# Changes to a minibinder against a Nocardia terpenica DUF4232 protein

The target is a DUF4232 domain-containing protein from Nocardia terpenica.

Target sequence: MIHRTCTAAALAAATVALTATAAGASPDGSVTKTDACMPANTTVTVQNVERPINHLVLSVTNRGESPCTAYYYPRLRFDGSVPASVVGDSSPQAAVTLARGETAYAAIVTSAADDPRVTPASTVEVTFVDTDNSNDDGYPTTVALPDGTEIGPAAAVTYWESDLSSALGF

Starting binder: SEEEHLEALLREPMMEAYRLLKEQGSSKAILNMDLYDPETGKTYSLKFWLKGNRLITEVDPKDVYVFTPQ

Backbone model:
Amino acid sequence: MIHRTCTAAALAAATVALTATAAGASPDGSVTKTDACMPANTTVTVQNVERPINHLVLSVTNRGESPCTAYYYPRLRFDGSVPASVVGDSSPQAAVTLARGETAYAAIVTSAADDPRVTPASTVEVTFVDTDNSNDDGYPTTVALPDGTEIGPAAAVTYWESDLSSALGF
Amino acid sequence: SEEEHLEALLREPMMEAYRLLKEQGSSKAILNMDLYDPETGKTYSLKFWLKGNRLITEVDPKDVYVFTPQ
Repeated sequence: MIHRTCTAAALAAATVALTATAAGASPDGSVTKTDACMPANTTVTVQNVERPINHLVLSVTNRGESPCTAYYYPRLRFDGSVPASVVGDSSPQAAVTLARGETAYAAIVTSAADDPRVTPASTVEVTFVDTDNSNDDGYPTTVALPDGTEIGPAAAVTYWESDLSSALGF
Repeated sequence: SEEEHLEALLREPMMEAYRLLKEQGSSKAILNMDLYDPETGKTYSLKFWLKGNRLITEVDPKDVYVFTPQ
């Protein structure tokens, strides 16, 4: 009885020591492919900005424990029907990868600066894309727009950016 | 698998890019590299940059890999 109890405890402690040694001995590092950012692991908001006019900021913050990548640009549909195009020159030089608590930005251009053909909008459906653009992460997420938001026929969205001023530079 | 092959192919370039970018000391630097795979005949366009202590690698803007050195 006594021998078996003492032996089991000692063997468990020795195993833990070997694990710690292996981790400290690795000379290389780890390589991990990231998953796409998705509604389940993020918080998505839309806010007004003072400048430029006819712009909103779409923000996505990773609230999960694992990094995620915000690929390409968000697909937007206002009030369930009106799609946004993409700002063609807005592609960043680098993909936007978010660790826990980090935020990516996209600017929404609501209308052309002098176009009076605008319609009130209260929500936007934001769909995240994956690497191949053929399979999104399932469901879109619907986000409230600021009060007084109006959307024109030239509505567009930028690619995801890691820096707010970069997103608003379009 | 094709993914496992690409990960193995990327390891040495990622380690080298990490060393080069750490020596530069700029958090905004982007290193570009073309990687040829003689087994498939494919050439990959790679972009590397640092974010904290991690190297981020974009492969033909479809896939993103993270290298975390020890």

All structures and binding effects here are computed predictions, and none has been measured.

## The binder's strands and first helix

Round 1 changes the binder's second strand with W49->F and K51->A, and its fourth with V66->S. The set is predicted to be harmful. It shrinks an aromatic ring, removes a positive charge and replaces a strand-favoring valine. Neither the start nor the variant docks with confidence, so there are no contacts to explain the result.

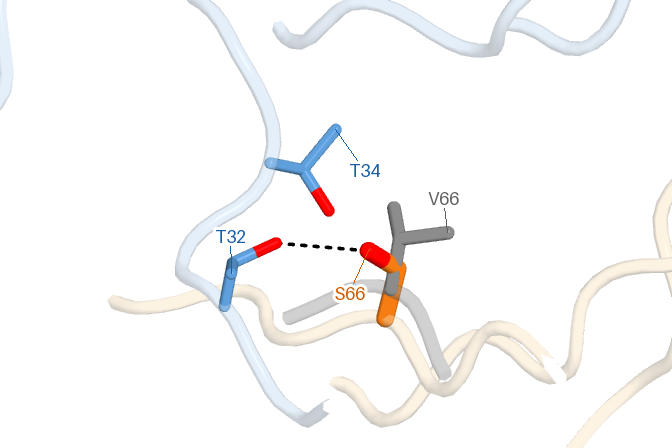
V66->S near target T32 and T34, with the old binder overlaid on the new pose; old side chains are gray, new ones orange and target residues blue. Here and below, any dashes link polar atoms that lie close in one sampled model; the discussion ignores those that don't recur across predictions.

Round 2 pairs M14->V in the first helix with E58->R in the third strand, and the modelled interaction gets weaker. Valine suits helices less well than methionine, and arginine reverses a charge, but without a reliable pose the cause stays open.

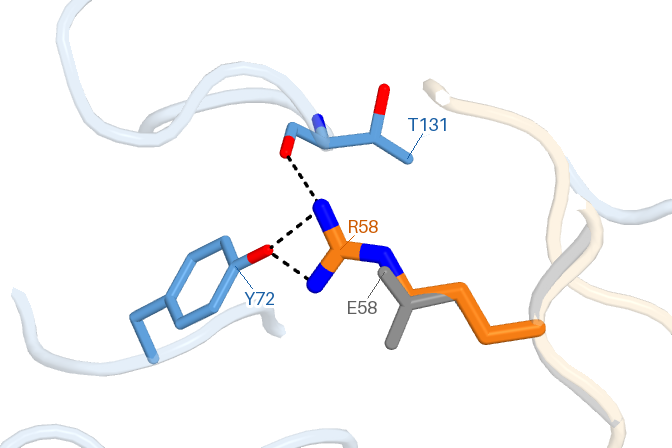
E58->R with target Y72 and T131, the old binder overlaid on the new pose.

Round 3 combines R11->H, W49->M and V66->E, which together are predicted to be harmful. The helix loses most of a positive charge, the second strand loses a broad ring, and the fourth gains an acid. The binder's placement is still uncertain.

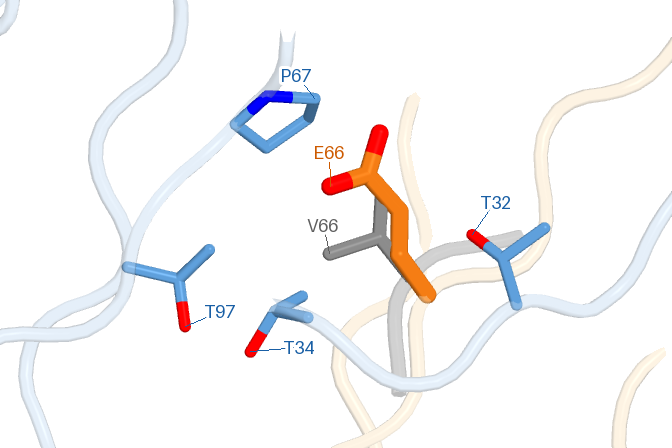
V66->E with target T32, T34, P67 and T97, the old binder overlaid on the new pose.

In round 4, W49->M and V66->A weaken the modelled interaction, again without a trustworthy pose. Both positions stay nonpolar, so lost bulk or strand preference may matter, though the two changes cannot be separated.

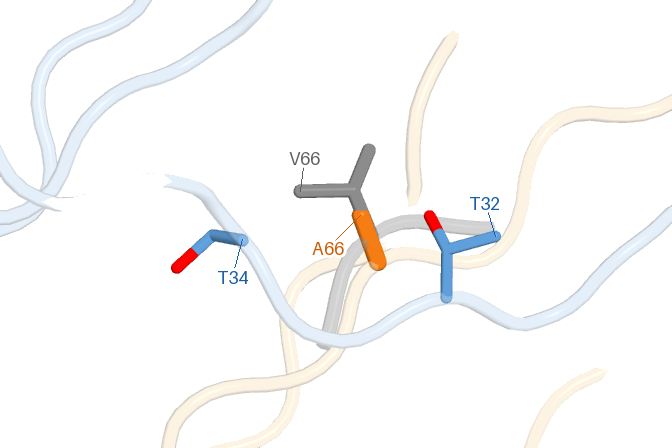
V66->A with target T32 and T34, the old binder overlaid on the new pose.

Round 5 brings W49->K, K51->E and F67->T into the second and fourth strands. They are predicted to be harmful. Two aromatic side chains become polar and a charge flips, with no dependable contacts to show which counts.

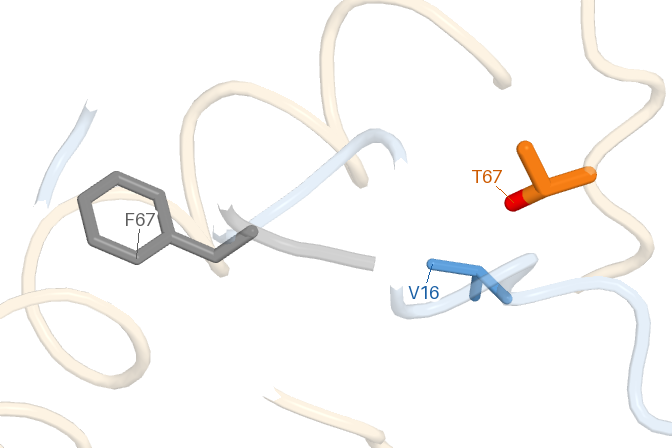
F67->T with target V16, the old binder overlaid on the new pose.

With R11->Q and T68->A in round 6, the modelled interaction gets weaker. The helix gives up a charge and the fourth strand a branched side chain, and docking remains unresolved. The starting design is still the current lead.

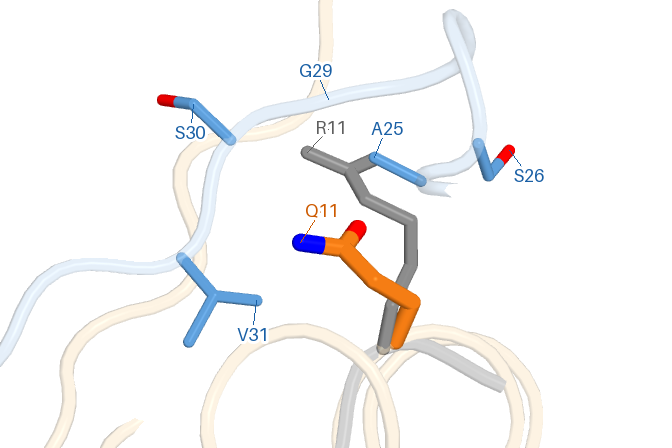
R11->Q with target A25, S26, G29, S30 and V31, the old binder overlaid on the new pose.

Round 7 makes M15->K in the helix and D60->N in a loop. The pair is predicted to be helpful, and both changes enter the current lead. A confident pose now appears, in which binder K15 rests against target S26 and forms a salt bridge with target D28, something methionine cannot do. Binder N60 has no stable contact. The new charge pair is the more visible explanation, although removing the acid at position 60 could also contribute.

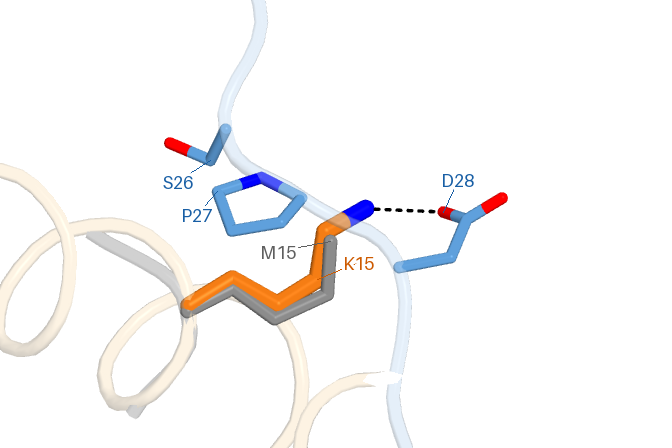
M15->K with target S26, P27 and D28, the old binder overlaid on the new pose.

## The helix and sheet around target V31

Round 8 tries E7->A, E23->A and I56->A, and the modelled interaction gets weaker. In the current lead, binder E7 lies against target V31 and T32 and hydrogen-bonds to the backbone of target K33, a bond an alanine side chain cannot make. Binder I56, in the third strand, packs against target T97, while binder E23 has no lasting contact. The variant cannot be placed reliably.

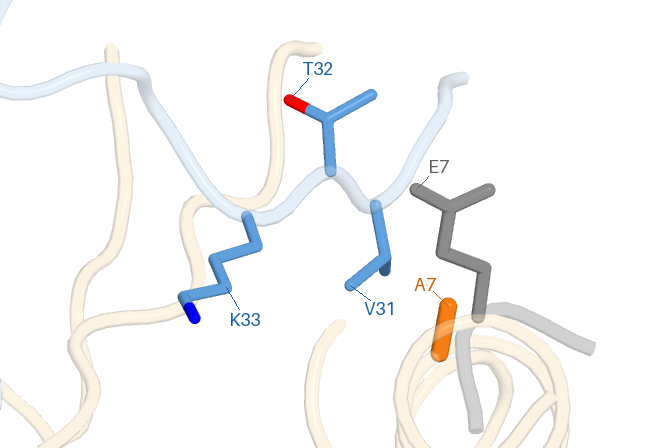
E7->A with target V31, T32 and K33.

Round 9 couples E7->A with L20->E, also in the helix. This is predicted to be harmful, and the pose becomes uncertain. Binder L20 has no steady contact to lose, so suspicion falls on the shortened side chain at position 7.

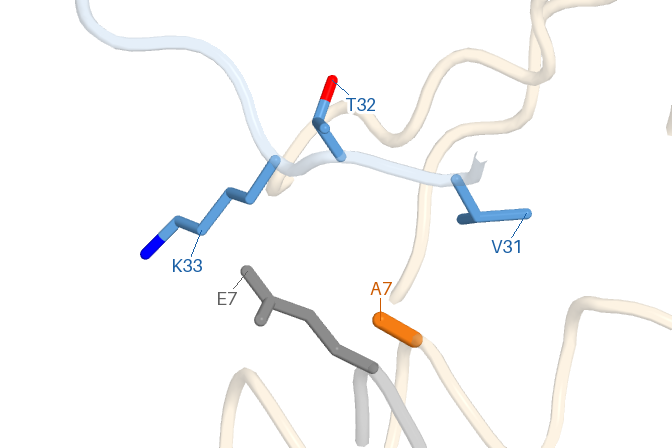
E7->A beside target V31, T32 and K33.

In round 10, E7->A comes with Y36->K in the first strand, and the modelled interaction gets much weaker. Binder Y36 only grazes target I2 and H3, and the variant has no reliable placement. Three setbacks sharing E7->A suggest that the glutamate matters, though it is never changed alone. The extra damage here might reflect a role for the tyrosine in the binder's fold.

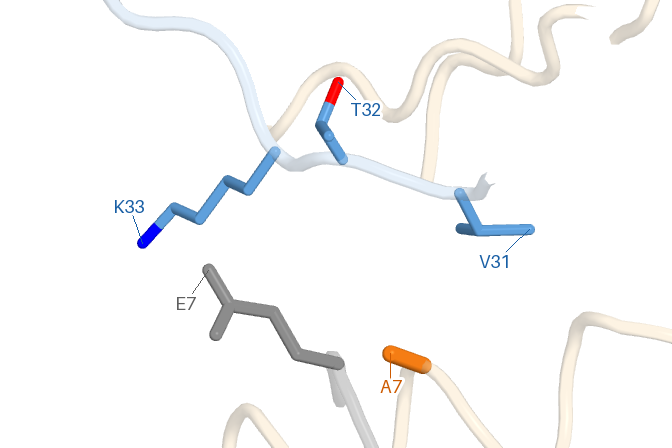
Target V31, T32 and K33 around the E7->A change.

## The binder's helix, loops and central strands

Round 11 introduces E16->R, I30->V and L31->F, a set predicted to be harmful. In the current lead, binder E16 hydrogen-bonds to target S26, loop residue I30 brushes target A9, A12 and A13, and first-strand L31 packs against target V16. The variant docks ambiguously. The charge reversal or the bulkier ring could be responsible.

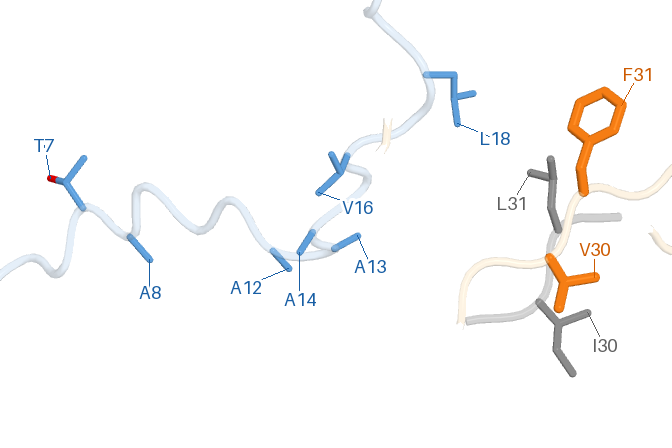
L31->F and I30->V with target residues including A12, A13 and V16.

Round 12 combines L20->E, I56->A and the loop change P61->G. The modelled interaction gets much stronger, and all three pass into the current lead. The changed residues themselves touch little. Binder position 20 still has no steady contact, A56 only skims target T97 where isoleucine packed, and G61 grazes target Y72 where proline grazed target T131.

The pose shifts, however. Binder R11 gains a hydrogen bond to the backbone of target G29, binder K47 gains one to the backbone of target Q93, and binder I30 settles against that glutamine. Binder E7 loses its contacts with target T32 and K33, and binder E16 its bond to target S26. A more flexible loop and a smaller residue at 56 may let the binder reseat itself, but no single change can be credited. L20->E and I56->A each appeared earlier in a harmful set containing E7->A, so a set's result need not condemn every member.

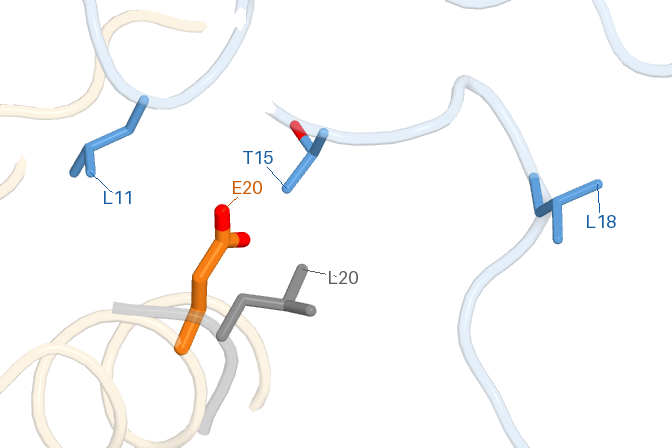
L20->E with target L11, T15 and L18.

## Contacts along target S26 to T34 and at E102

Round 13 applies K15->E, L21->A and F67->Y, and is predicted to be very harmful. Binder K15 supplies the salt bridge to target D28, and a glutamate would be expected to repel that acid, consistent with round 7. Binder F67 lies against target D28 and G29, where an added hydroxyl may fit poorly. Binder L21 has no steady target contact but could support the fold. No convincing pose survives.

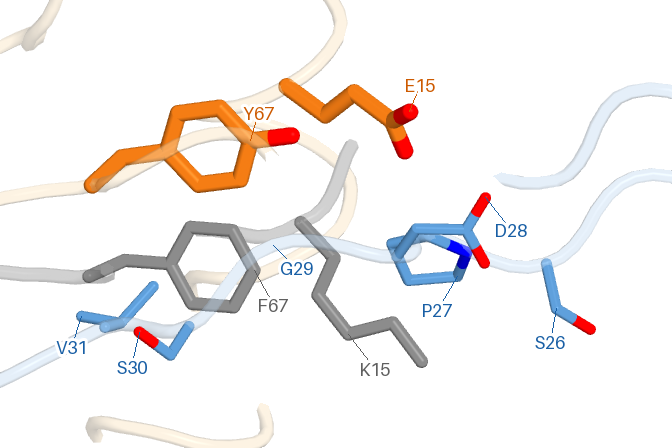
F67->Y and K15->E with target S26 to V31.

Round 14 makes R54->L in the third strand and Q70->Y at the binder's C-terminus. The modelled interaction gets much weaker. Binder R54 packs against target A99 and forms a salt bridge with target E102, whereas leucine only brushes target P67 and A99. Binder Y70 keeps the backbone hydrogen bond with target D28 but loses the glutamine's packing there. The pose moves, and binder K51 loses its bond to the backbone of target T97. The missing charge pair is a plausible cause, though the tyrosine may share the cost.

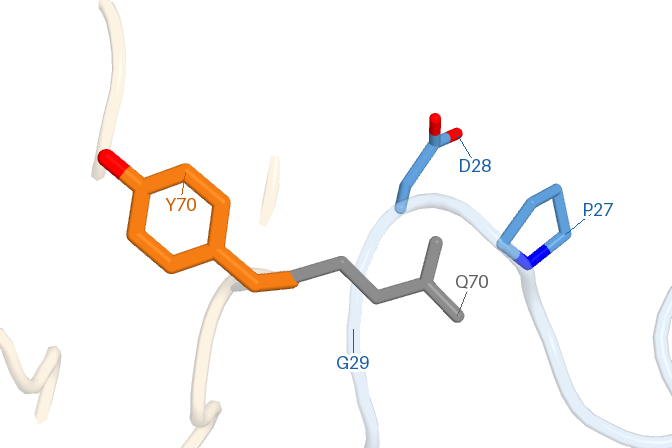
Q70->Y with target P27, D28 and G29, the old binder overlaid on the new pose.

N32->S and E58->K, in round 15, are predicted to be strongly harmful, and the docking loses its certainty. Binder N32, in the first strand, only just reaches target T7, and binder E58 has no stable partner on the target. These contacts do not explain so large a drop.

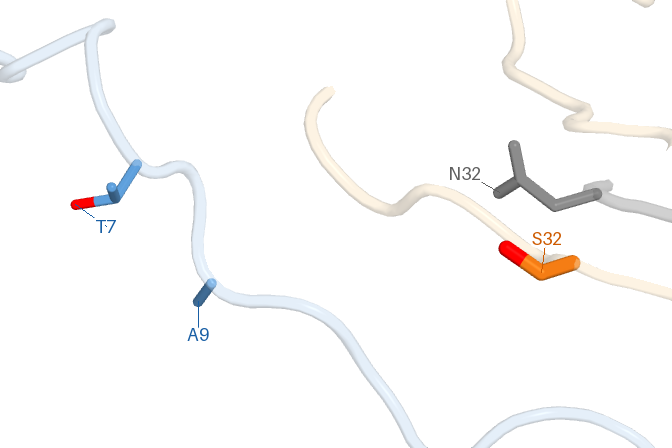
N32->S with target T7 and A9.

Round 16 tries E7->D, F67->N and P69->A, and the modelled interaction weakens sharply, leaving no dependable pose. Aspartate keeps the charge of binder E7 but may be too short to pack against target V31. Asparagine lacks the broad ring that binder F67 lays against target D28 and G29. Binder P69 lightly touches target P27 to G29, and its rigidity may help shape the end of the strand.

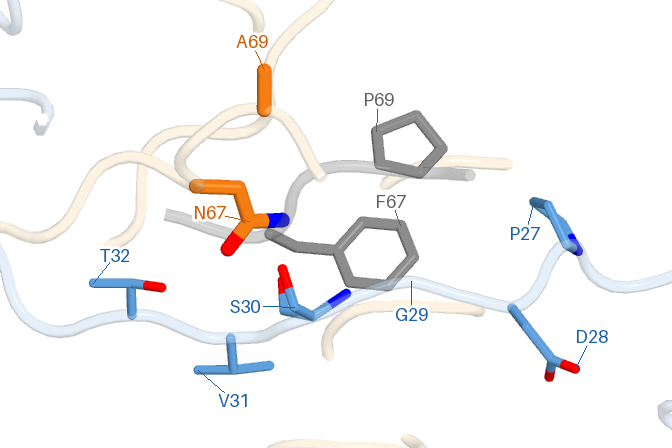
F67->N and P69->A with target P27 to T32, the variant overlaid on the earlier design's pose.

Round 17 combines M33->H in the first strand with D63->Q and V64->I in the fourth. The set is predicted to be very harmful, and the binder's placement becomes doubtful. Binder D63 forms a salt bridge with target K33 that neutral glutamine cannot keep. Binder V64 hydrogen-bonds through its backbone to target T34 and Y71 and packs against the tyrosine, so a larger side chain might crowd this junction. Binder M33 only grazes target R4, though histidine could disturb the binder's own packing.

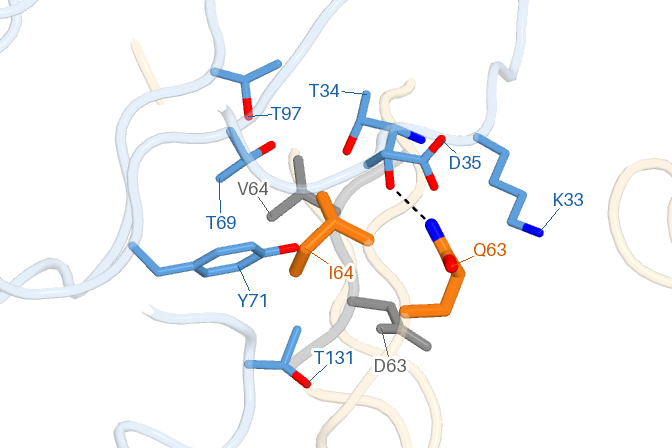
V64->I and D63->Q with target residues including K33, T34 and Y71.

## What the predictions favor

The best design is the round 12 lead, carrying M15->K, L20->E, I56->A, D60->N and P61->G. Its modelled interaction is much stronger than the start's, and its predicted interface is confident.

Final binder: SEEEHLEALLREPMKEAYRELKEQGSSKAILNMDLYDPETGKTYSLKFWLKGNRLATEVNGKDVYVFTPQ

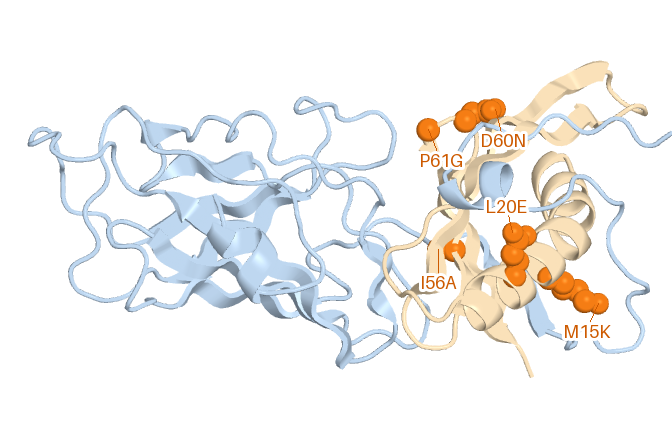
The whole final complex, with the target pale blue, the binder pale orange and side chains that differ from the start as orange spheres.

The predictions favor a binder strand running alongside the target's own. Binder V64, V66, T68 and Q70 pair backbone to backbone with target T34, T32, S30 and D28, respectively. Branched, strand-forming residues suit 64, 66 and 68, with aromatic packing from binder Y65 and F67 between them. Every set that changes V66 or F67 is predicted to be harmful.

Around that strand, the models favor complementary charges: binder K15 for target D28, binder K51 and R54 for target E102, and binder D63 for target K33. Long side chains at binder E7, R11 and M14 cover target V31. Binder W49 spreads its ring over target A94 and A95, while binder I30 and K47 engage target Q93. The small residues at binder 56 and 61 are favored as part of a set with E20.

Because every round alters several positions, these preferences are inferences. They argue against shortening binder E7, shrinking W49, disturbing the paired strand, or neutralizing or reversing the salt-bridging residues. They also argue against assuming that a position with little target contact, such as binder 32 or 58, is free to change.